Client: My target is a lysozyme inhibitor LprI-like N-terminal domain-containing protein from Roseobacteraceae, possibly just one domain of it.

Target sequence: MRLVCMFALLAATAPSWAAAQSFPCRSEATQMELTQCAYEDWQAADAELNRAWKIVKPKADRRGQGQGLLQAQRAWLQFRDATCDAERNQYEGGTIAPMIGFACLARVTRTRTQELWQYDY

Starting nanobody: QVQLQESGGGLVQAGGSLRLSCAASGNIFSFINMGWYRQAPGKEREFVAAINFFGKTKYADSVKGRFTISRDNAKNTVYLQMNSLKPEDTAVYYCASLNSGYWGQGTQVTVSS

Where does the nanobody sit?

Consultant: Across a helical face and a loop near the target's N-terminus. All structures and effects on binding here are computed, not measured. Numbering runs sequentially along each chain, without an antibody scheme. Mutated residues are the binder's, and the residues they touch are the target's. Each design is compared with the parent sequence, the best so far.

Client: Take leucine in place of Phe29 and aspartate in place of Asn33, both in CDR1. Phe29 lies against Asp81, Cys84, Asp85, Arg88, Gly101 and Leu105. Asn33 touches Trp17 and hydrogen-bonds to Tyr39.

Consultant: The pair is predicted to strengthen binding and becomes the parent sequence. Leu29 keeps only Cys84, Arg88 and Gly101, while Asp33 adds a hydrogen bond to Gln43. Carboxylates are good acceptors, which may explain the gain, but neither mutation is isolated.

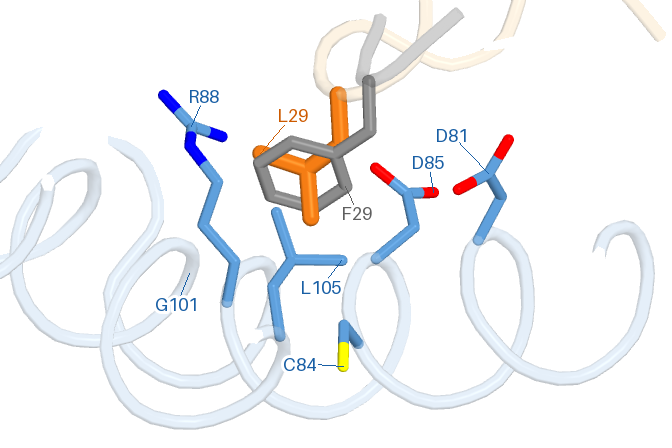
Leucine in place of Phe29 near target Cys84, Arg88 and Gly101, with the old side chain gray, the new orange and target residues blue. Throughout, dashed lines are the polar contacts of just the one model drawn; some don't hold up in repeat predictions, and the text doesn't count them.

Client: What about threonine in place of Ile28, which rests against Arg88?

Consultant: Predicted binding is about the same, so the parent stays. Threonine, also branched, keeps that contact.

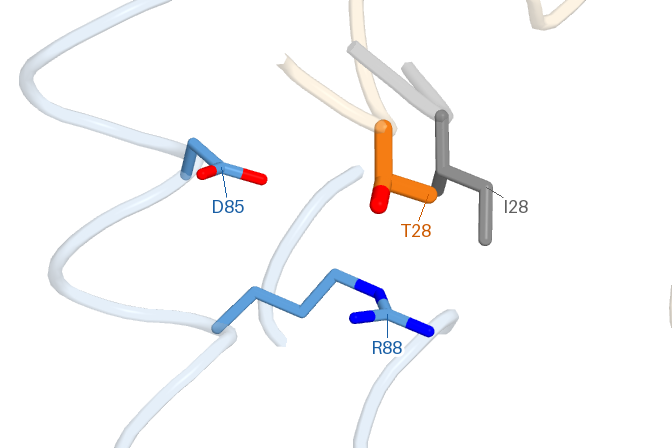
Threonine in place of Ile28, with target Asp85 and Arg88.

Client: And leucine in place of Lys56, a CDR2 residue lying against Trp17?

Consultant: That design is far less likely to bind, by the model. No reliable pose emerges, so contacts cannot explain the loss.

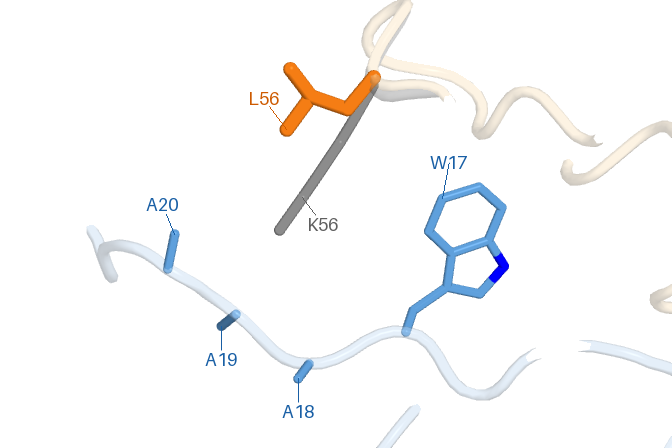
Leucine in place of Lys56, laid onto the parent's pose near target Trp17 and Ala18.

Client: In CDR3, histidine in place of Asn99? The asparagine touches Trp42, and its backbone hydrogen-bonds to Arg80.

Consultant: The modelled interface improves, and His99 is carried forward. It keeps both contacts and adds hydrogen bonds to Gln43 and Asp46, although the binder's Asp33 loses its bond to Gln43. The ring can both donate and accept, which probably suits these polar neighbours.

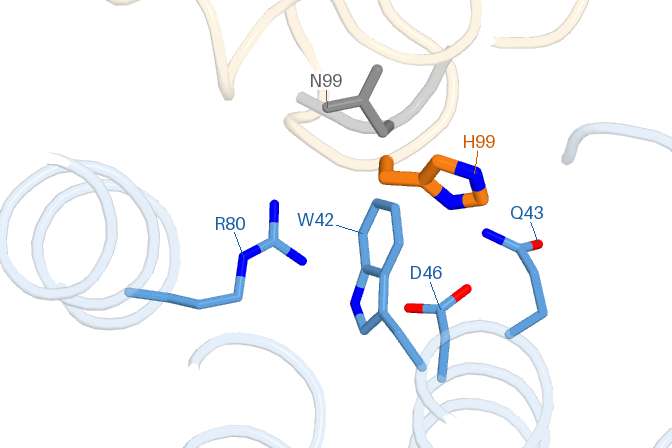
Histidine in place of Asn99, with target Trp42, Gln43, Asp46 and Arg80.

Client: Alanine in place of Phe53, which meets Phe102 from CDR2?

Consultant: It underperforms badly in silico, with no dependable pose. A methyl group presumably cannot replace the contact between two aromatic rings.

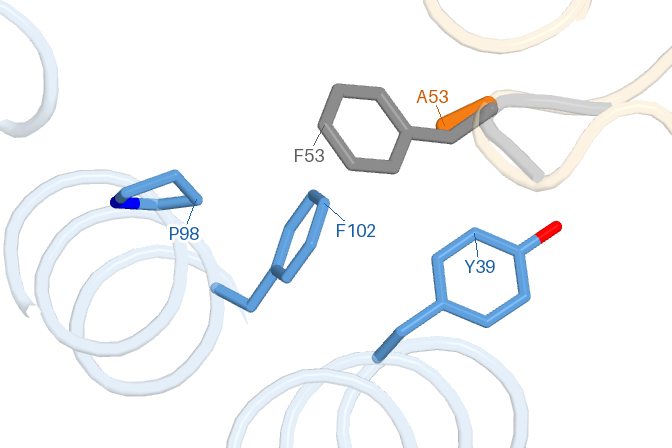
Alanine in place of Phe53, laid onto the parent's pose near target Tyr39, Pro98 and Phe102.

Client: Serine in place of both Leu98 and Gly101 in CDR3? The leucine grazes Ala14 and Trp17, and the glycine grazes Leu9.

Consultant: Binding is predicted to weaken. Ser98 only brushes Trp17, Ser101 meets Met6, and the binder's Asp33 gives up a hydrogen bond to Trp17 while regaining Gln43. Small polar groups may suit this hydrophobic stretch poorly, though either mutation could be responsible.

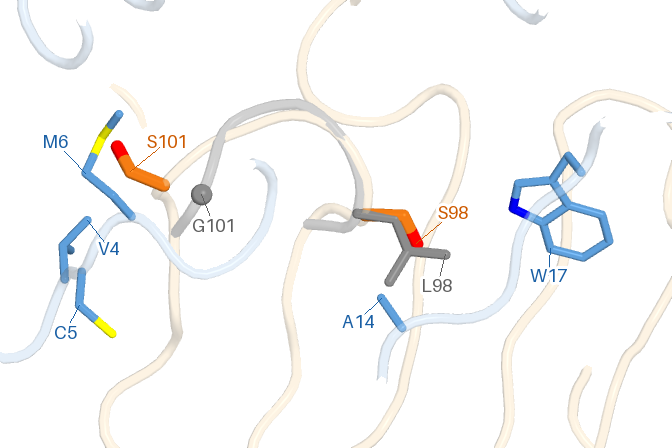
Serine in place of Leu98 and Gly101, with target Met6, Ala14 and Trp17.

Client: Tyrosine in place of Phe53, against Phe102, plus tryptophan in place of Gly101, which hardly reaches Leu9?

Consultant: This design is predicted to bind more tightly and becomes the parent sequence. Tyr53 keeps Phe102 and adds Tyr39, while Trp101 settles against the target's Ala11, Trp53, Gln73 and Leu77. The binder's Asp33 bonds to Gln43 again, and its framework Arg45 reaches Leu10. Covering a largely hydrophobic patch plausibly helps, but the mutations share the credit.

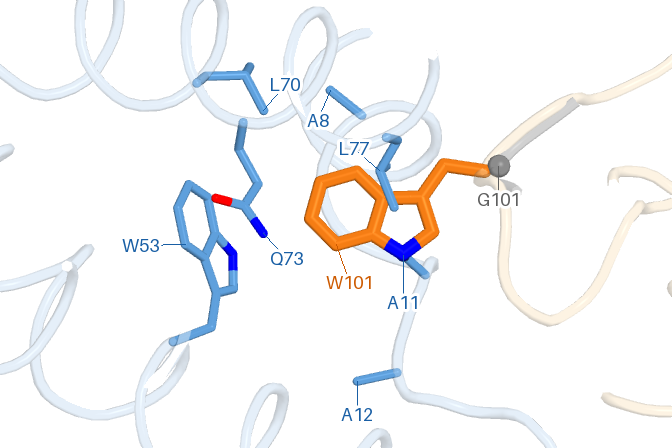
Tryptophan in place of Gly101, with target Ala11, Trp53, Gln73 and Leu77.

Client: Now isoleucine in place of Lys56, beside Trp17, and glycine in place of Trp101, on the patch around Leu77?

Consultant: The modelled interface deteriorates sharply. Ile56 still touches Trp17, but Gly101 holds no steady contact and the pose shifts. Losing the ring probably hurts, yet leucine at 56 also fares badly, so both mutations are suspect.

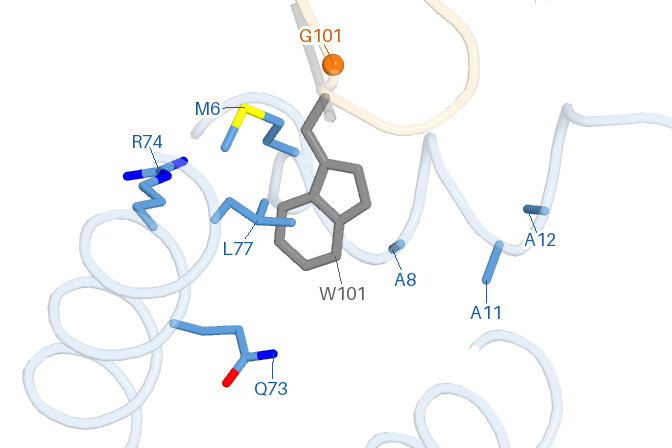
Glycine in place of Trp101, with target Ala11, Gln73 and Leu77.

Client: Asparagine in place of Leu98, now against Ala14, and leucine in place of Ser100, which hydrogen-bonds to Arg80 and Asp81?

Consultant: Together they underperform in silico. Asn98 merely skims Trp42 and Arg80, and Leu100 lies against Leu10 and Ala14. Leucine has no hydroxyl for those charged partners, a likely cost even though the binder's Tyr102 picks up a bond to Asp81.

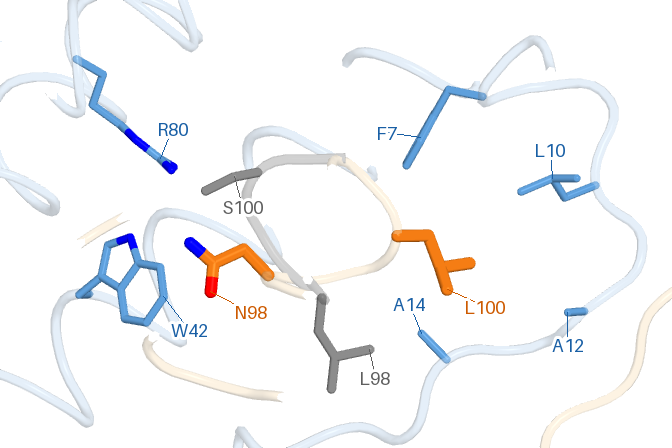
Asparagine in place of Leu98 and leucine in place of Ser100, with the old binder laid onto the new pose near target Leu10, Ala14 and Arg80.

Client: Tryptophan in place of Asp33, which bonds to Trp17, Tyr39 and Gln43, with serine in place of Ile51, a CDR2 residue scarcely touching Trp17?

Consultant: The model finds binding much less likely and gives no trustworthy pose. A bulky ring could disrupt the aspartate's hydrogen bonds, or serine could loosen the binder's own packing.

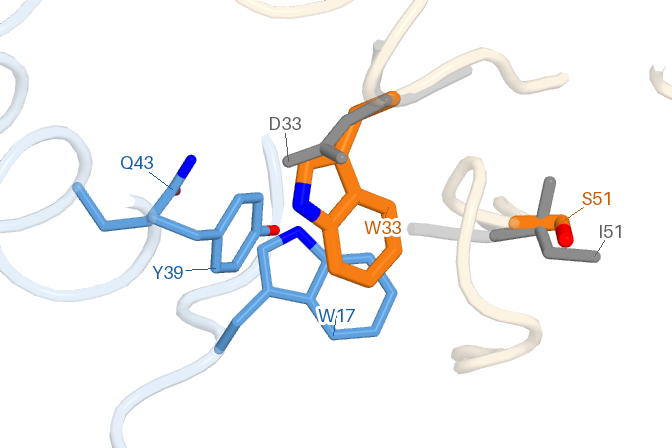
Tryptophan in place of Asp33 and serine in place of Ile51, laid onto the parent's pose near target Trp17, Tyr39 and Gln43.

Client: Tyrosine in place of both Asn52, against Trp17, and Leu98, against Ala14?

Consultant: The predicted result is weaker binding. Tyr52 leaves Trp17 and only grazes Tyr39. Tyr98 meets Pro15, which the binder's Phe47 no longer touches. Two large rings may crowd the target's loop.

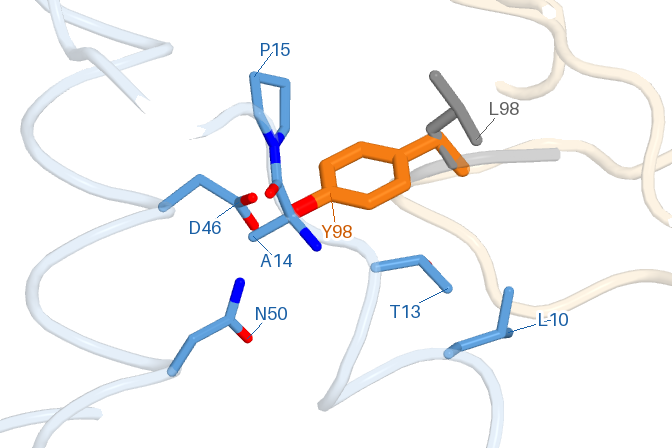
Tyrosine in place of Leu98, with target Ala14 and Pro15.

Client: Tyrosine in place of Ser30, a CDR1 residue hydrogen-bonded to Asp81?

Consultant: Here the modelled interface deteriorates. Tyrosine touches Asp81 without the hydrogen bond, probably because its hydroxyl sits too far from the backbone.

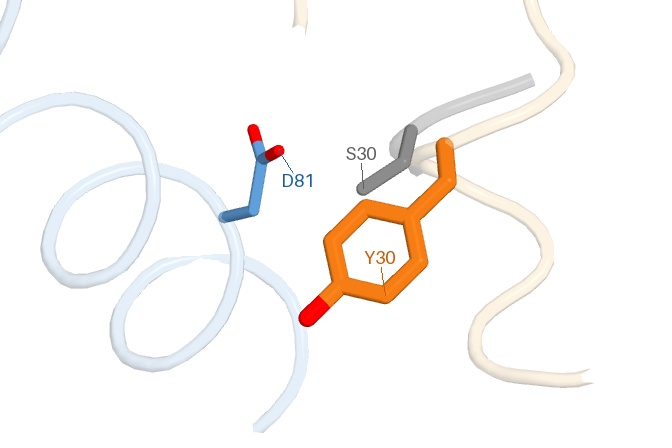
Tyrosine in place of Ser30, with target Asp81.

Client: Aspartate in place of Asn27? That CDR1 residue bonds to Asp81's backbone and lies against Asp81 and Asp85.

Consultant: The design is less likely to bind, by the model. Asp27 puts a negative charge near Asp85 and lacks the amide's hydrogen-bond donor, so repulsion and the lost bond probably both matter.

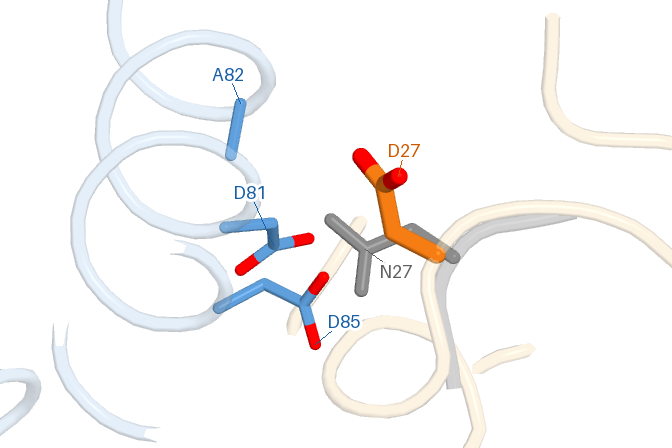
Aspartate in place of Asn27, with target Asp81 and Asp85.

Client: Phenylalanine in place of Leu29, now against Cys84 and Asp85, with glycine in place of Trp101, which covers the Leu77 patch?

Consultant: That combination is predicted to bind more weakly. Phe29 adds the target's Asp81, Gly101 and Leu105, but the binder's Gly101 has no lasting contact and the pose moves. Both designs lacking the parent's tryptophan shift, suggesting it anchors the binder, though neither isolates it.

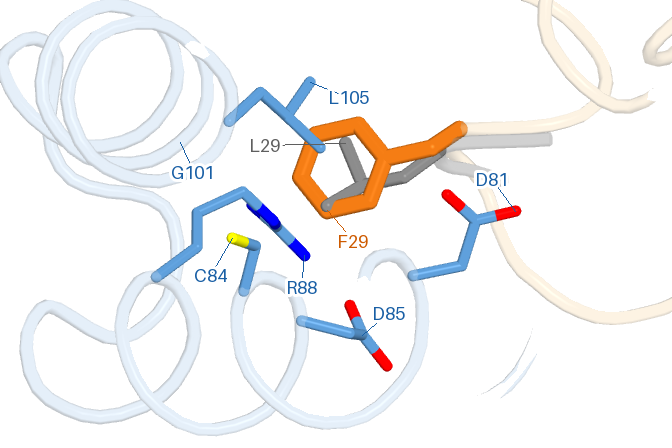
Phenylalanine in place of Leu29, with target Asp81, Cys84, Asp85 and Leu105.

Client: Serine in place of Lys56, next to Trp17?

Consultant: It performs about equally in silico, and the parent stays. Serine still touches Trp17, so neither length nor charge seems essential.

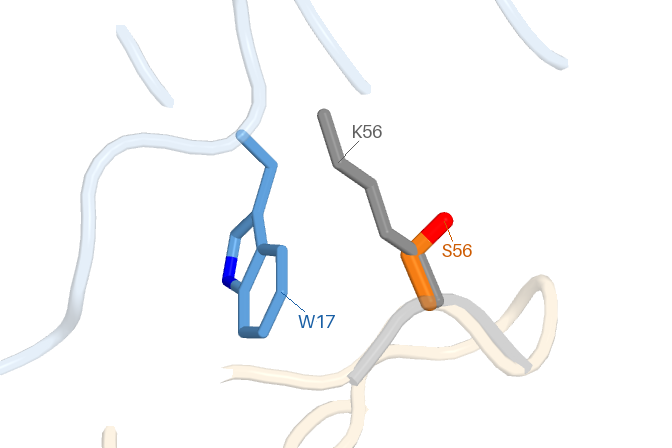
Serine in place of Lys56, with target Trp17.

Client: Isoleucine in place of Leu98, against Ala14?

Consultant: The modelled interface holds roughly level, so Leu98 remains. Isoleucine keeps Ala14, as its similar size and hydrophobicity would suggest, though a few contacts elsewhere lapse.

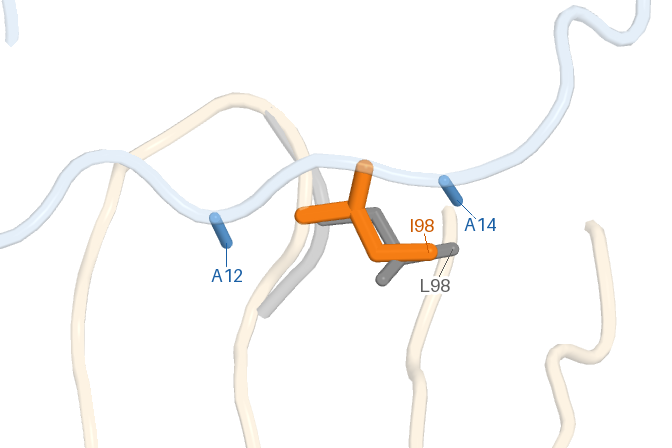
Isoleucine in place of Leu98, with target Ala12 and Ala14.

Client: Lysine in place of Asp33, the partner of Trp17, Tyr39 and Gln43, plus tyrosine in place of Leu98, beside Ala14?

Consultant: Predicted binding weakens greatly, and no convincing pose appears. Lysine's side chain cannot accept hydrogen bonds as aspartate's does, a plausible cause, but Tyr98 also features in another weaker design.

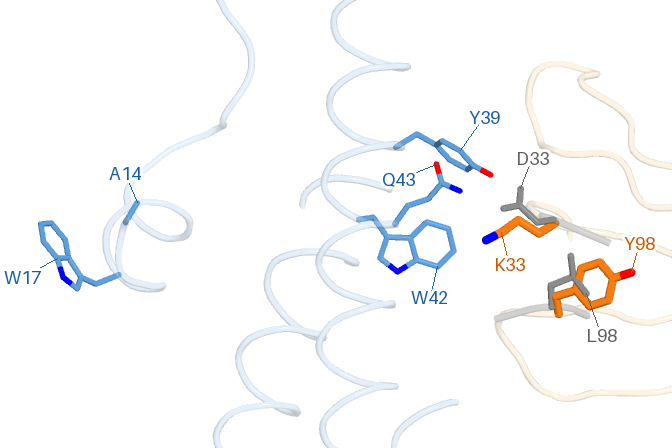
Lysine in place of Asp33 and tyrosine in place of Leu98, with target Ala14, Trp17, Tyr39 and Gln43.

Client: Arginine in place of Lys56, alongside Trp17?

Consultant: Binding is about as likely as before, by the model, so lysine stays. Arginine keeps the contact and adds a hydrogen bond to Trp17's backbone without evident benefit. With serine also tolerated and leucine not, this position seems to prefer polar side chains.

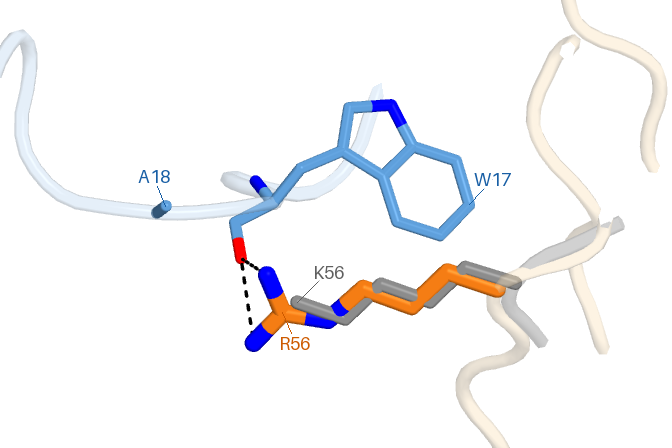
Arginine in place of Lys56, with target Trp17 and Ala18.

Client: Lysine in place of Tyr53, which sits against Tyr39 and Phe102?

Consultant: It is predicted to bind far more weakly, without a reliable pose. As with alanine, the likely problem is losing a ring beside the target's aromatic residues.

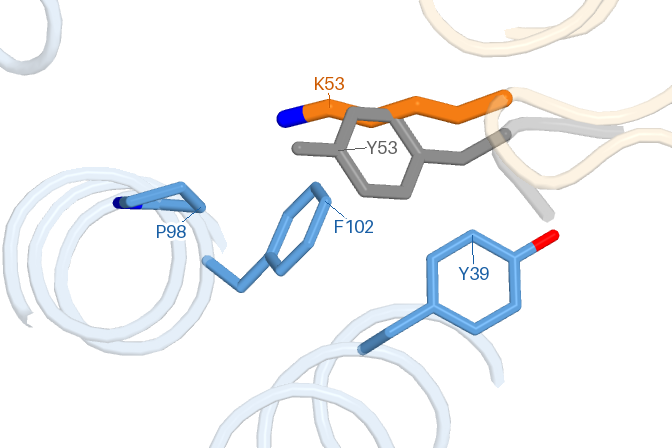
Lysine in place of Tyr53, laid onto the parent's pose near target Tyr39, Pro98 and Phe102.

Client: Which design is best overall?

Consultant: The one carrying Leu29, Asp33, Tyr53, His99 and Trp101. It far outperforms the starting nanobody in silico, and its interface is confidently predicted.

Final sequence: QVQLQESGGGLVQAGGSLRLSCAASGNILSFIDMGWYRQAPGKEREFVAAINYFGKTKYADSVKGRFTISRDNAKNTVYLQMNSLKPEDTAVYYCASLHSWYWGQGTQVTVSS

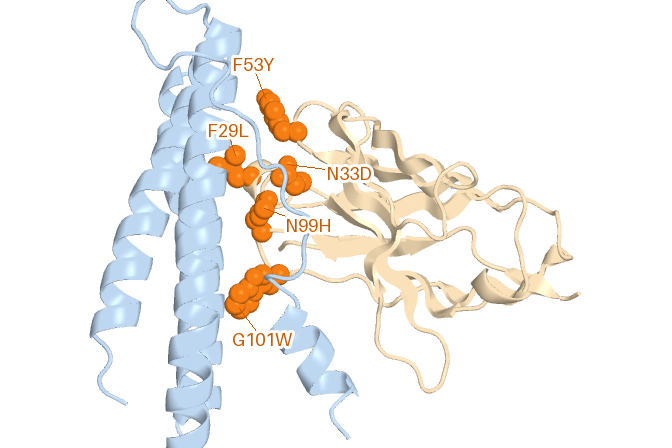
The final complex, target pale blue and binder pale orange, with side chains that differ from the start as orange spheres.

Client: So what does this target want from a binder?

Consultant: The predictions favor an aromatic ring at binder position 53, against the target's Tyr39 and Phe102, and histidine at 99, bonding to Gln43 and Asp46. Near the target's acidic Asp81 and Asp85, they favor small, neutral hydrogen-bonding residues: Asn27, Ser30 and probably Ser100.

Support for tryptophan at 101, on the Leu77 patch, and aspartate at 33, among Trp17, Tyr39 and Gln43, comes only from paired mutations. Position 98 accepts leucine or isoleucine, and 56 accepts lysine, arginine or serine.

The predictions argue against negative charge at 27, tyrosine at 30, leucine at 56 and losing the ring at 53. Less certainly, they discourage bulk or positive charge at 33 and glycine at 101.